# Shaping a minibinder against bacterioferritin

Our target is bacterioferritin, an iron-storage protein of bacteria. The site we care about lies mostly along the helical stretch at the end of its chain.

Here is the target: MKGHQQVIDVLNKLLTGELSAMDQYFVHAHMYEDWGLNELYERIKHESDDEREHAAKLIARILFLEGTPDVASRDALTIGKNVQEMLHNDLQYEYKVAANLREAITLCEQLKDYQSRELLELLLEETEDDHMYWLEKQLGLIGKVGLQNYIQSKM

And here is our starting minibinder, 87 residues long: GKKLTKKQKKRVKKIEKRKKELVPKANIPQKPYFKYERIAKKLDPDDPKDKPEYDYYAKLMNAAHKKNKKYLKQIIPLENEEYDITN

The two are predicted to dock like this:
């Protein structure tokens, strides 16, 4: 037996989170494109692609541990009705992903699965320092320059 | 809040002063942009009866957008820098 079932279970929970984020970013990106907000489209599509890459790393680890990837499960998507709500909902979901990553990292350390812990630490860094920081900066920018100016800057 | 150095506080004050100069200038063309957009949205650019009026407002929207974006290209980097300093 190559892996702990508890580790496989938490990797699948994280995989559900990454696939759900991928889908939410994908829908939001296409809404931005439809609205002519091309800079938001390009960035949020990139976020969707990043979540797909994170999902691929989780799948590979689950398979290495002789687990079965759960690729059908999804959290309920929170699709916003406007730019500010969409950015807010994306950020709230990233907070949930970051919290789940921290719990999983703790479990991997307790079970001495250091390779899984190392993978999850990389994903947590990308989640916090890239995705969450950027989203927080955008919502802050809306507050500082106003929504109308923010929208103009993203066409 | 993060505790800032004396140098960082000076830079933030400089950024805030410059933003106070720029934001009103950005708002001048921003307001007519959305007014023209509301008018243009009621027109069908594929209907020959609407096309000339649509093109008129589309031209006004593009001009207003360019003026607004000229100032936003200066404002947005300052906001991003201030955010990075304070977070």
């Amino acid at each position: 037996m190559k892996g702990h079932q508890q580790v496989i279970d938490v990797l699948n929970k994280l995989l559900t989170g990454e696939l759900s984020a991928m889908d939410q970013y994908f829908v939001h990106a296409h809404m931005y494109e439809d609205w002519g907000l091309n800079e938001l489209y390009e960035r949020i599509k990139h976020e969707s692609d990043d979540e797909r890459e994170h999902a691929a790393k989780l799948i590979a680890r689950i398979l290495f541990l002789e687990g079965t990837p759960d690729v059908a499960s999804r959290d309920a998507l929170t699709i916003g009705k406007n730019v500010q709500e969409m950015l807010h909902n994306d950020l709230q979901y990233e907070y949930k992903v970051a919290a789940n990553l921290r719990e999983a990292i703790t479990l991997c350390e307790q079970l001495k699965d250091y390779q899984s812990r190392e993978l999850l630490e990389l994903l947590l860094e990308e989640t916090e320092d890239d995705h969450m920081y950027w989203l927080e900066k955008q919502l802050g920018l809306i507050g500082k320059v106003g929504l109308q100016n923010y929208i103009q800057s993203k066409m | 809040g993060k505790k800032l150095t004396k140098k960082q506080k000076k830079r933030v004050k400089k950024i805030e002063k410059r933003k106070k100069e720029l934001v009103p200038k950005a708002n001048i063309p921003q307001k007519p942009y959305f007014k023209y957009e509301r008018i243009a949205k009621k027109l069908d650019p594929d209907d020959p009866k609407d096309k000339p009026e649509y093109d008129y407002y589309a031209k006004l929207m593009n001009a207003a957008h360019k003026k607004n974006k000229k100032y936003l290209k200066q404002i947005i980097p300052l906001e991003n820098e201030e955010y990075d300093i304070t977070n």

Let's get our bearings. At one end of the site, the target's Q148, N149, Q152 and M155 meet the binder's first helix and the early part of its second. That second helix then runs across the target's nonpolar L141 and V145 and reaches its Y133, E136 and K137.

Every structure and outcome here comes from computational prediction, with no experiment to confirm it. Each step edits the best design so far and is judged against it.

## Step 1: E79→H

We begin with E79→H, in the second helix, and get a better predicted binder. The glutamate lies against the target's L141, K144 and V145. Histidine settles over G140 and L141 and hydrogen-bonds to the backbone of K137 and L141. Glycine has no side chain, so a flat ring may be able to sit unusually close here.

Elsewhere, binder E16 gains a salt bridge to target K144 and binder Y83 a hydrogen bond to target E136. Less favorably, binder K19 nears the like-charged K144, and binder L72 leaves target Q152. We keep H79.

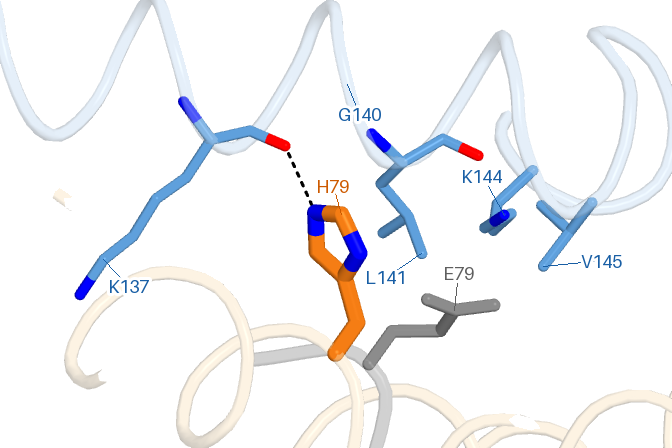
E79→H, with the old side chain in gray, the new one in orange, and the target's K137, G140, L141, K144 and V145 in blue. These views use one predicted model apiece and draw its polar contacts as dashes; the description keeps to bonds found in a majority of the models.

## Step 2: I76→S

One turn back along that helix, I76→S gives a far poorer predicted binder. Isoleucine rests against the target's L141, one hydrocarbon side chain covering another. The serine variant cannot be placed reliably on the target, so we have no new contacts to read. Presumably a small, polar group is a poor cover for that leucine. I76 stays.

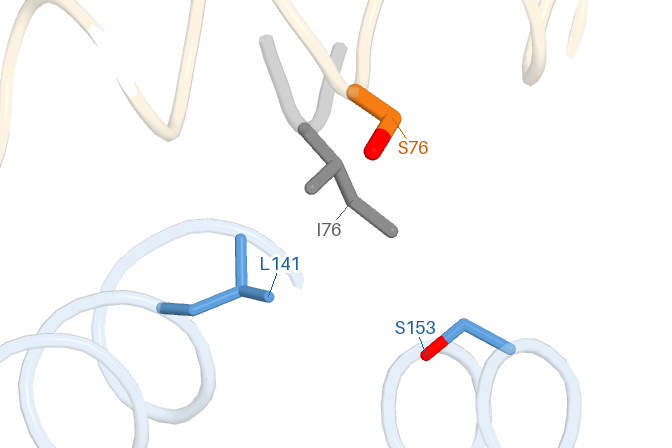
I76→S, overlaid on the earlier design's pose, beside target L141 and S153.

## Step 3: A26→W and H79→N

Now we pair A26→W with H79→N, and the design is a much poorer predicted binder. A26, in the first helix, only grazes the target's N149, while H79 holds the backbone near its G140. Afterwards, no dependable arrangement emerges. Tryptophan may be too bulky, or asparagine may lack the ring's broad surface, but we cannot separate the two.

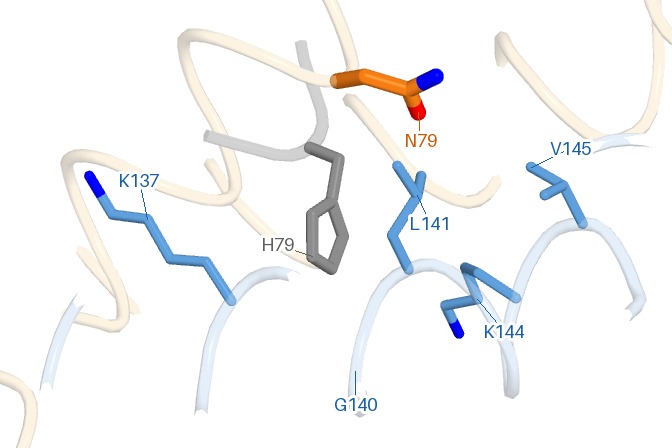
H79→N, superimposed on the earlier pose, near target K137, G140 and L141.

## Step 4: I76→W

With I76→W, we have a poorer predicted binder. Tryptophan keeps isoleucine's contact with the target's L141 and reaches on to Q138, Y150 and K154. The binder's L72 and I75 also pick up target V145, while its F34 loses target Q152. The contacts don't readily explain the decline, but notice that touching more of the target is no guarantee of a better fit.

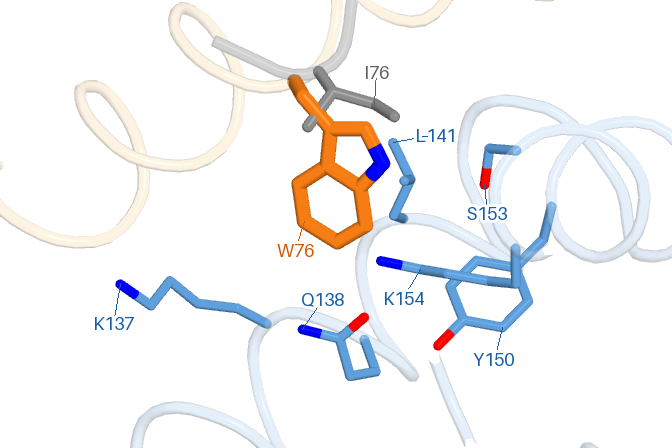
I76→W among the target's Q138, L141, Y150 and K154.

## Step 5: I75→W

Next door, I75→W makes the design a far poorer predicted binder. The isoleucine only brushes the target's V145, yet with tryptophan the binder's placement becomes uncertain. Losing so slight a contact hardly accounts for that. Perhaps there is no room for the large ring.

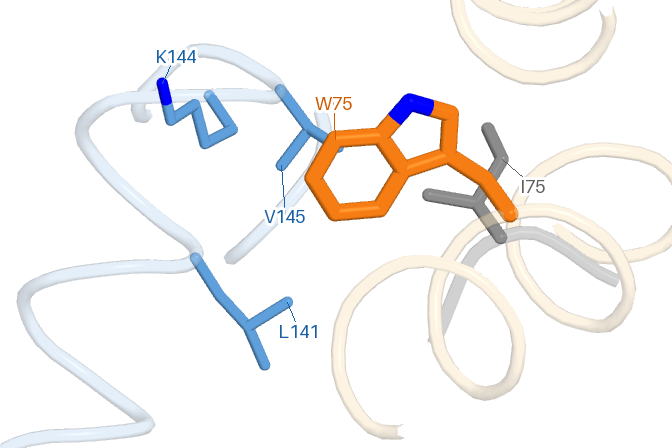
I75→W alongside target L141, K144 and V145.

## Step 6: N68→M and I76→L

Together, N68→M and I76→L yield a much poorer predicted binder. In the second helix, N68 hydrogen-bonds to the target's N149 and leans on Q152, while I76 covers L141. The variant has no trustworthy docked position. Methionine cannot reproduce the amide's hydrogen bonding, and leucine branches differently from isoleucine, so either edit could be responsible.

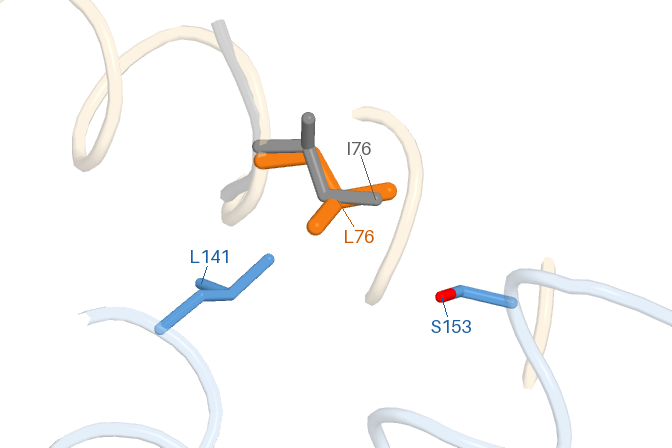
I76→L facing the target's L141 and S153.

## Step 7: Y33→N

Over on the first helix, Y33→N leaves us with a far poorer predicted binder. The tyrosine lies against the target's Q152 and M155, and without it we lose any clear picture of the complex. This edit comes alone, so the position evidently matters. Asparagine probably lacks the reach and surface to cover those residues.

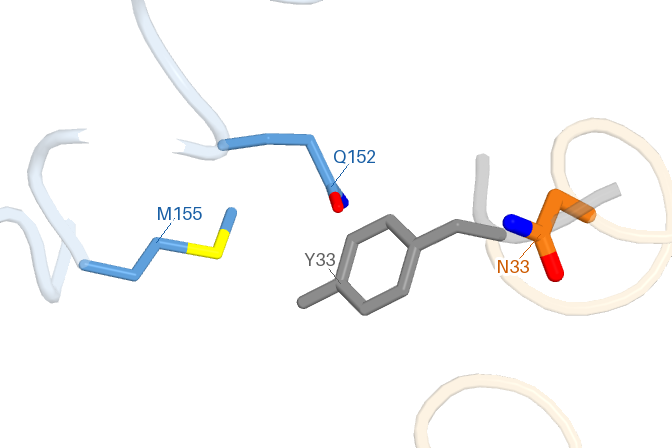
Y33→N, set onto the earlier pose, with target Q152 and M155.

## Step 8: E16→Q and Y83→Q

Combine E16→Q with Y83→Q, and the result is a much poorer predicted binder. E16, in the first helix, supplies the salt bridge to target K144. Y83, late in the second, lies across the target's Y133, E136 and K137 and hydrogen-bonds to E136. The variant's position is unresolved, which could reflect the missing charge, the missing ring or both.

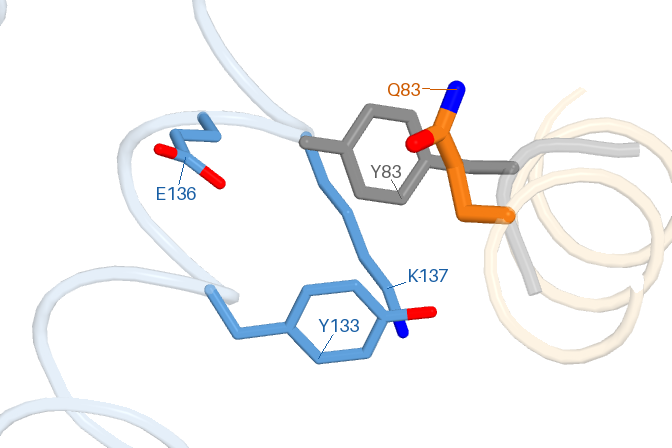
Y83→Q next to target Y133, E136 and K137.

## Step 9: A26→L and N68→S

The pair A26→L and N68→S produces a far poorer predicted binder. Both original residues face the target's N149, the alanine just within reach and the asparagine hydrogen-bonded to it. We get no reliable model of the new interface. Leucine may crowd the spot, or serine may fall short of it. The design from step 1 remains the best design so far.

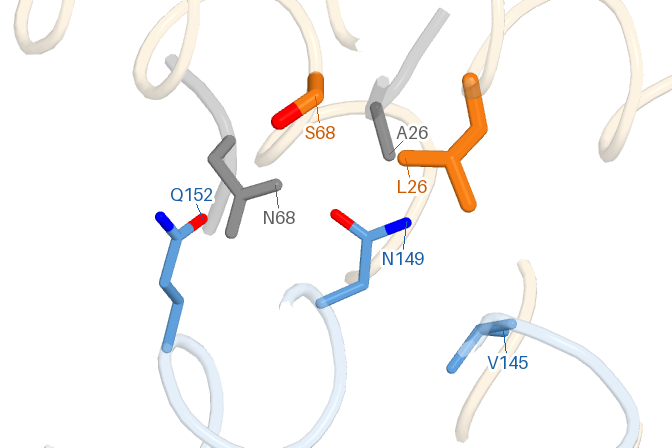
N68→S and A26→L around the target's V145, N149 and Q152.

## Step 10: Q30→L and H79→Y

With one edit in each helix, Q30→L and H79→Y, we get a better predicted binder. At position 30, glutamine's contacts with target Q148 and N149 give way to leucine's with Q152. Tyrosine preserves histidine's backbone hydrogen bonds and its seat over G140 and L141, and also lies against target K137 and K144. Lysines have long hydrocarbon stems, which plausibly suit the larger ring, though either edit could drive the gain.

Meanwhile, binder L72 regains target Q152, and binder Y33 loses target M155. The target's K144 loses both its salt bridge with E16 and its like-charged neighbor K19. Both edits go forward.

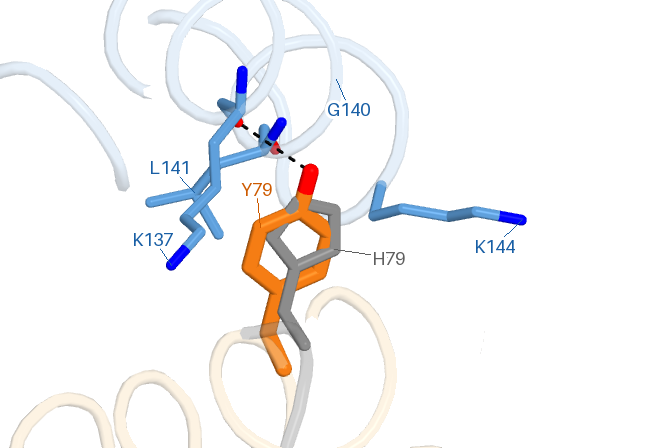
H79→Y with the target's K137, G140, L141 and K144.

## Step 11: L30→F

Staying at position 30, L30→F gives a far poorer predicted binder. Leucine sits against the target's Q152, whereas phenylalanine only skims Q148 and N149. So the bigger side chain makes less contact, which suggests that a rigid ring cannot settle where leucine does. We keep L30.

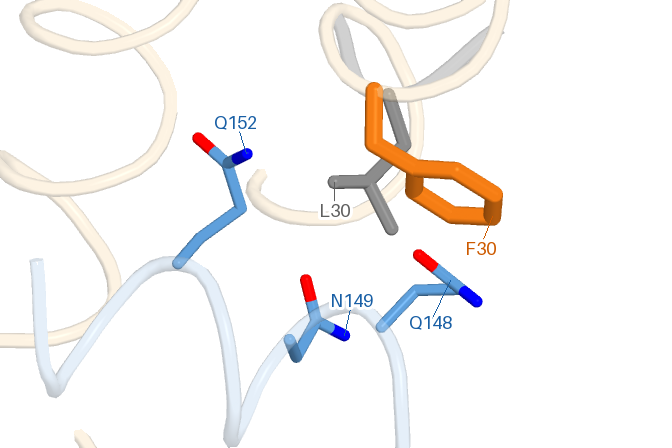
L30→F beside target Q148, N149 and Q152.

## Step 12: I76→Q and N80→M

After I76→Q and N80→M, a turn apart in the second helix, the design is a much poorer predicted binder. Beforehand, I76 covers target L141 and N80 hardly reaches target K137. Afterwards, the binding geometry is too uncertain to read. A polar group facing L141 would echo the serine result, but the methionine may contribute too.

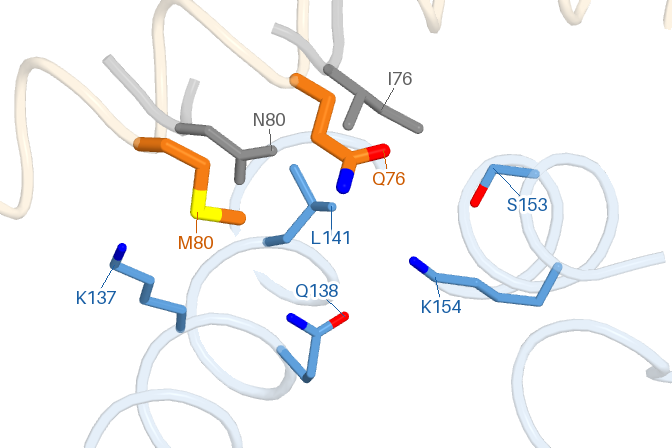
I76→Q and N80→M near the target's K137, Q138, L141, S153 and K154.

## Step 13: H65→D and N87→V

Here H65→D, in the second helix, comes with N87→V, at the binder's tail, making a far poorer predicted binder. Aspartate retains histidine's hydrogen bond to target Q152 but gives up the close fit against Q152 and M155. Position 87 stays at the fringe of target Y133.

The binder's L30 and N68 also lose Q152, and its K69 shifts a hydrogen bond from the backbone of M155 to that of Q152. New contacts, binder N80 with K137 and binder Y83 with E136, do not compensate. Position 65 is the likelier cause, although we haven't isolated it.

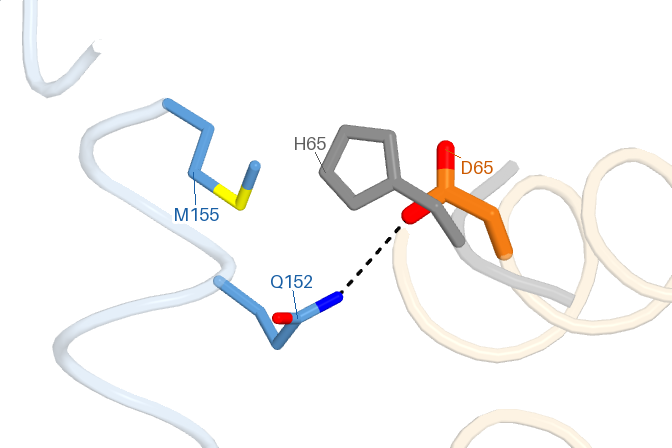
H65→D opposite target Q152 and M155.

## Step 14: F34→L and Y83→F

Take F34→L with Y83→F, and we have a better predicted binder. In the first helix, leucine maintains phenylalanine's contact with target Q148, while nearby L30 gains Q148 and Y33 recovers target M155. At position 83, tyrosine by now touches the target's Y133 and K137, and phenylalanine adds E136.

A smaller residue at 34 may let its neighbors settle closer, and the hydroxyl at 83 appears dispensable. We can't divide the credit, and we carry both edits forward.

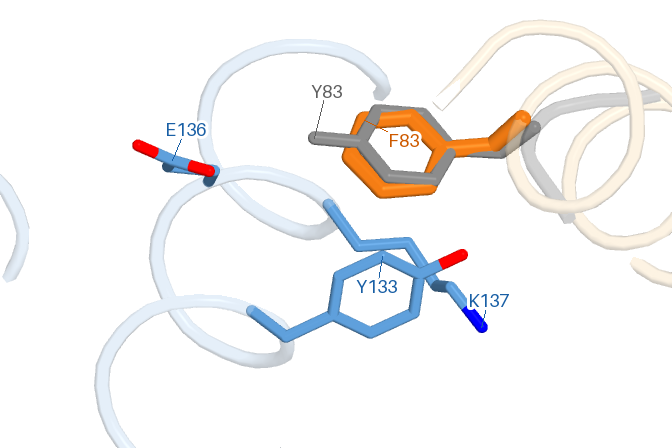
Y83→F among the target's Y133, E136 and K137.

## Step 15: Y33→N and F83→M

Y33→N returns, now with F83→M, and the outcome is a much poorer predicted binder. We remove a ring from each end of the interface, one against target Q152 and M155, the other against Y133, E136 and K137. No convincing complex remains. Since Y33→N is damaging by itself in step 7, we learn little about methionine at 83.

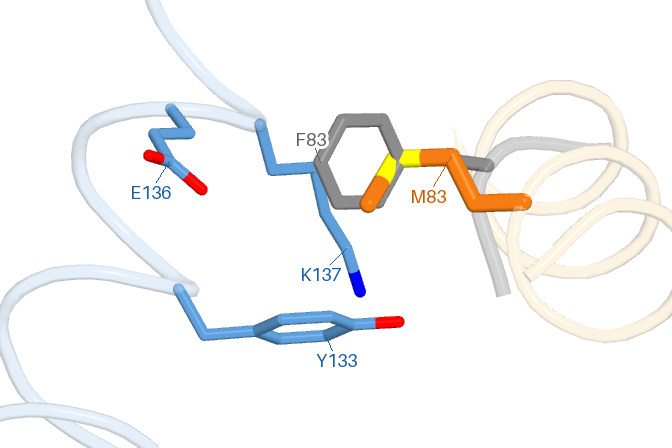
F83→M, mapped onto the earlier pose, by target Y133, E136 and K137.

## Step 16: Y79→R

On its own, Y79→R makes for a far poorer predicted binder. Tyrosine lies over the target's G140 and L141, between K137 and K144, and hydrogen-bonds to the backbone. Where the arginine variant sits is unclear. A likely reason is that we have traded a ring for a flexible, positive side chain between positive lysines.

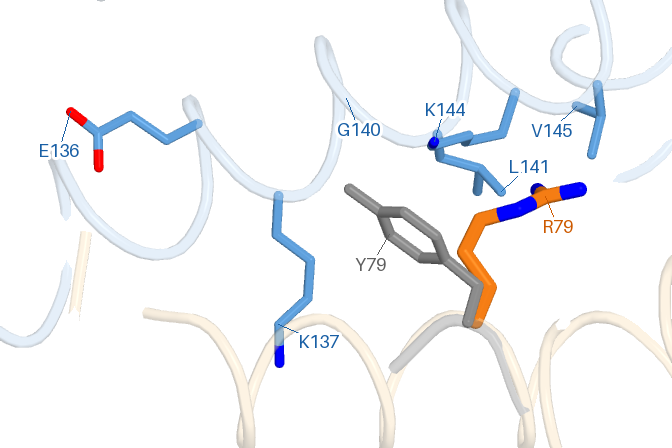
Y79→R, overlaid on the earlier pose, with target K137, G140, L141 and K144.

## Step 17: L34→F and F83→R

When L34→F accompanies F83→R, the design becomes a much poorer predicted binder. Position 34 still meets target Q148, but the contacts that L30 and Y33 gain in step 14 disappear. Arginine keeps phenylalanine's target neighbors and adds a backbone hydrogen bond with Y133, yet binder D84 loses its salt bridge to target K137. Both the bulk at 34 and a positive charge beside K137 may play a part.

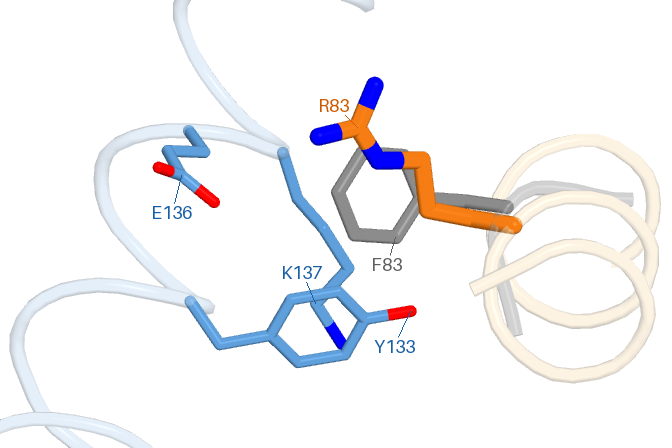
F83→R alongside the target's Y133, E136 and K137.

## Step 18: L34→S and F83→K

At the same positions, L34→S and F83→K give a poorer predicted binder. Serine replaces leucine's contact with target Q148 by a hydrogen bond. Lysine stays against target Y133 and K137 but loses E136. It and binder D84 gain backbone hydrogen bonds with Y133, which binder N87 now touches.

However, binder K69 loses its hydrogen bond to the target's M155 backbone, and D84 again loses its salt bridge. That repeated loss suggests a positive charge at 83 disturbs the pairing. We keep neither edit.

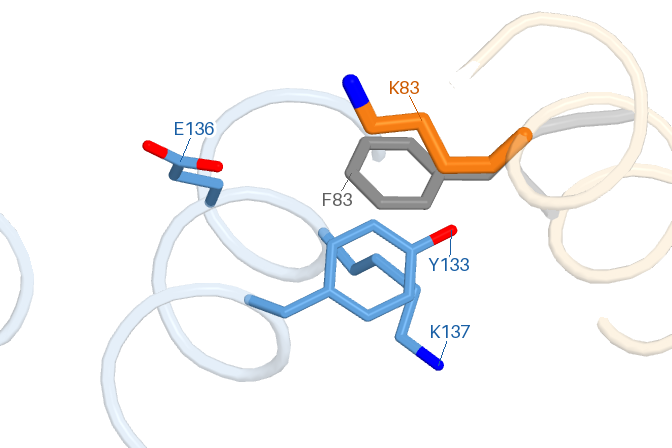
F83→K near target Y133, E136 and K137.

## What this target wants

The best design overall comes from step 14. Relative to the start, it carries Q30→L, F34→L, E79→Y and Y83→F, and it is a far better predicted binder, with a confidently modelled interface.

Here is its sequence: GKKLTKKQKKRVKKIEKRKKELVPKANIPLKPYLKYERIAKKLDPDDPKDKPEYDYYAKLMNAAHKKNKKYLKQIIPLYNEEFDITN

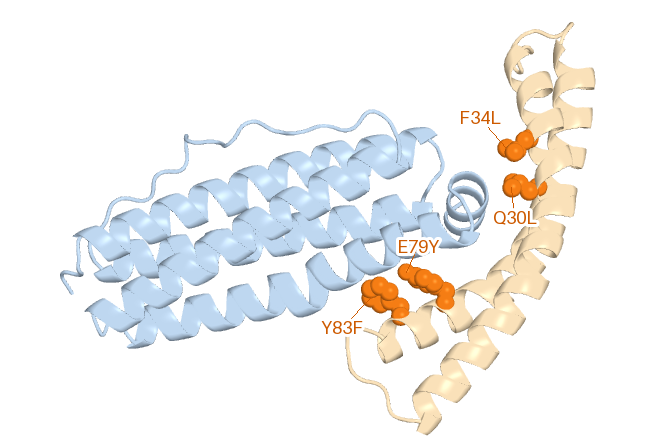
The whole final complex, with the target in pale blue, the binder in pale orange, and side chains that differ from the start as orange spheres.

So what should you take away? Along the binder's second helix, the predictions favor a hydrogen-bonding ring at 79 over the target's G140, isoleucine at 76 against its L141, and an uncharged aromatic at 83 beside its Y133. Along the first helix, they favor tyrosine at 33 and leucines at 30 and 34, covering the target's Q148, Q152 and M155. The preferences at 34 and 83 rest on paired edits, so hold them more loosely.

Around these positions, the favored design retains L72 as a nonpolar contact, hydrogen bonds from N27, H65, N68 and K69, and the salt bridge from D84 to target K137.

The predictions argue against serine or tryptophan at 76, a short polar residue at 33, and bulky rings at 30 or 75. They also disfavor positive charge at 79, and probably at 83, where the binder faces the target's own lysines.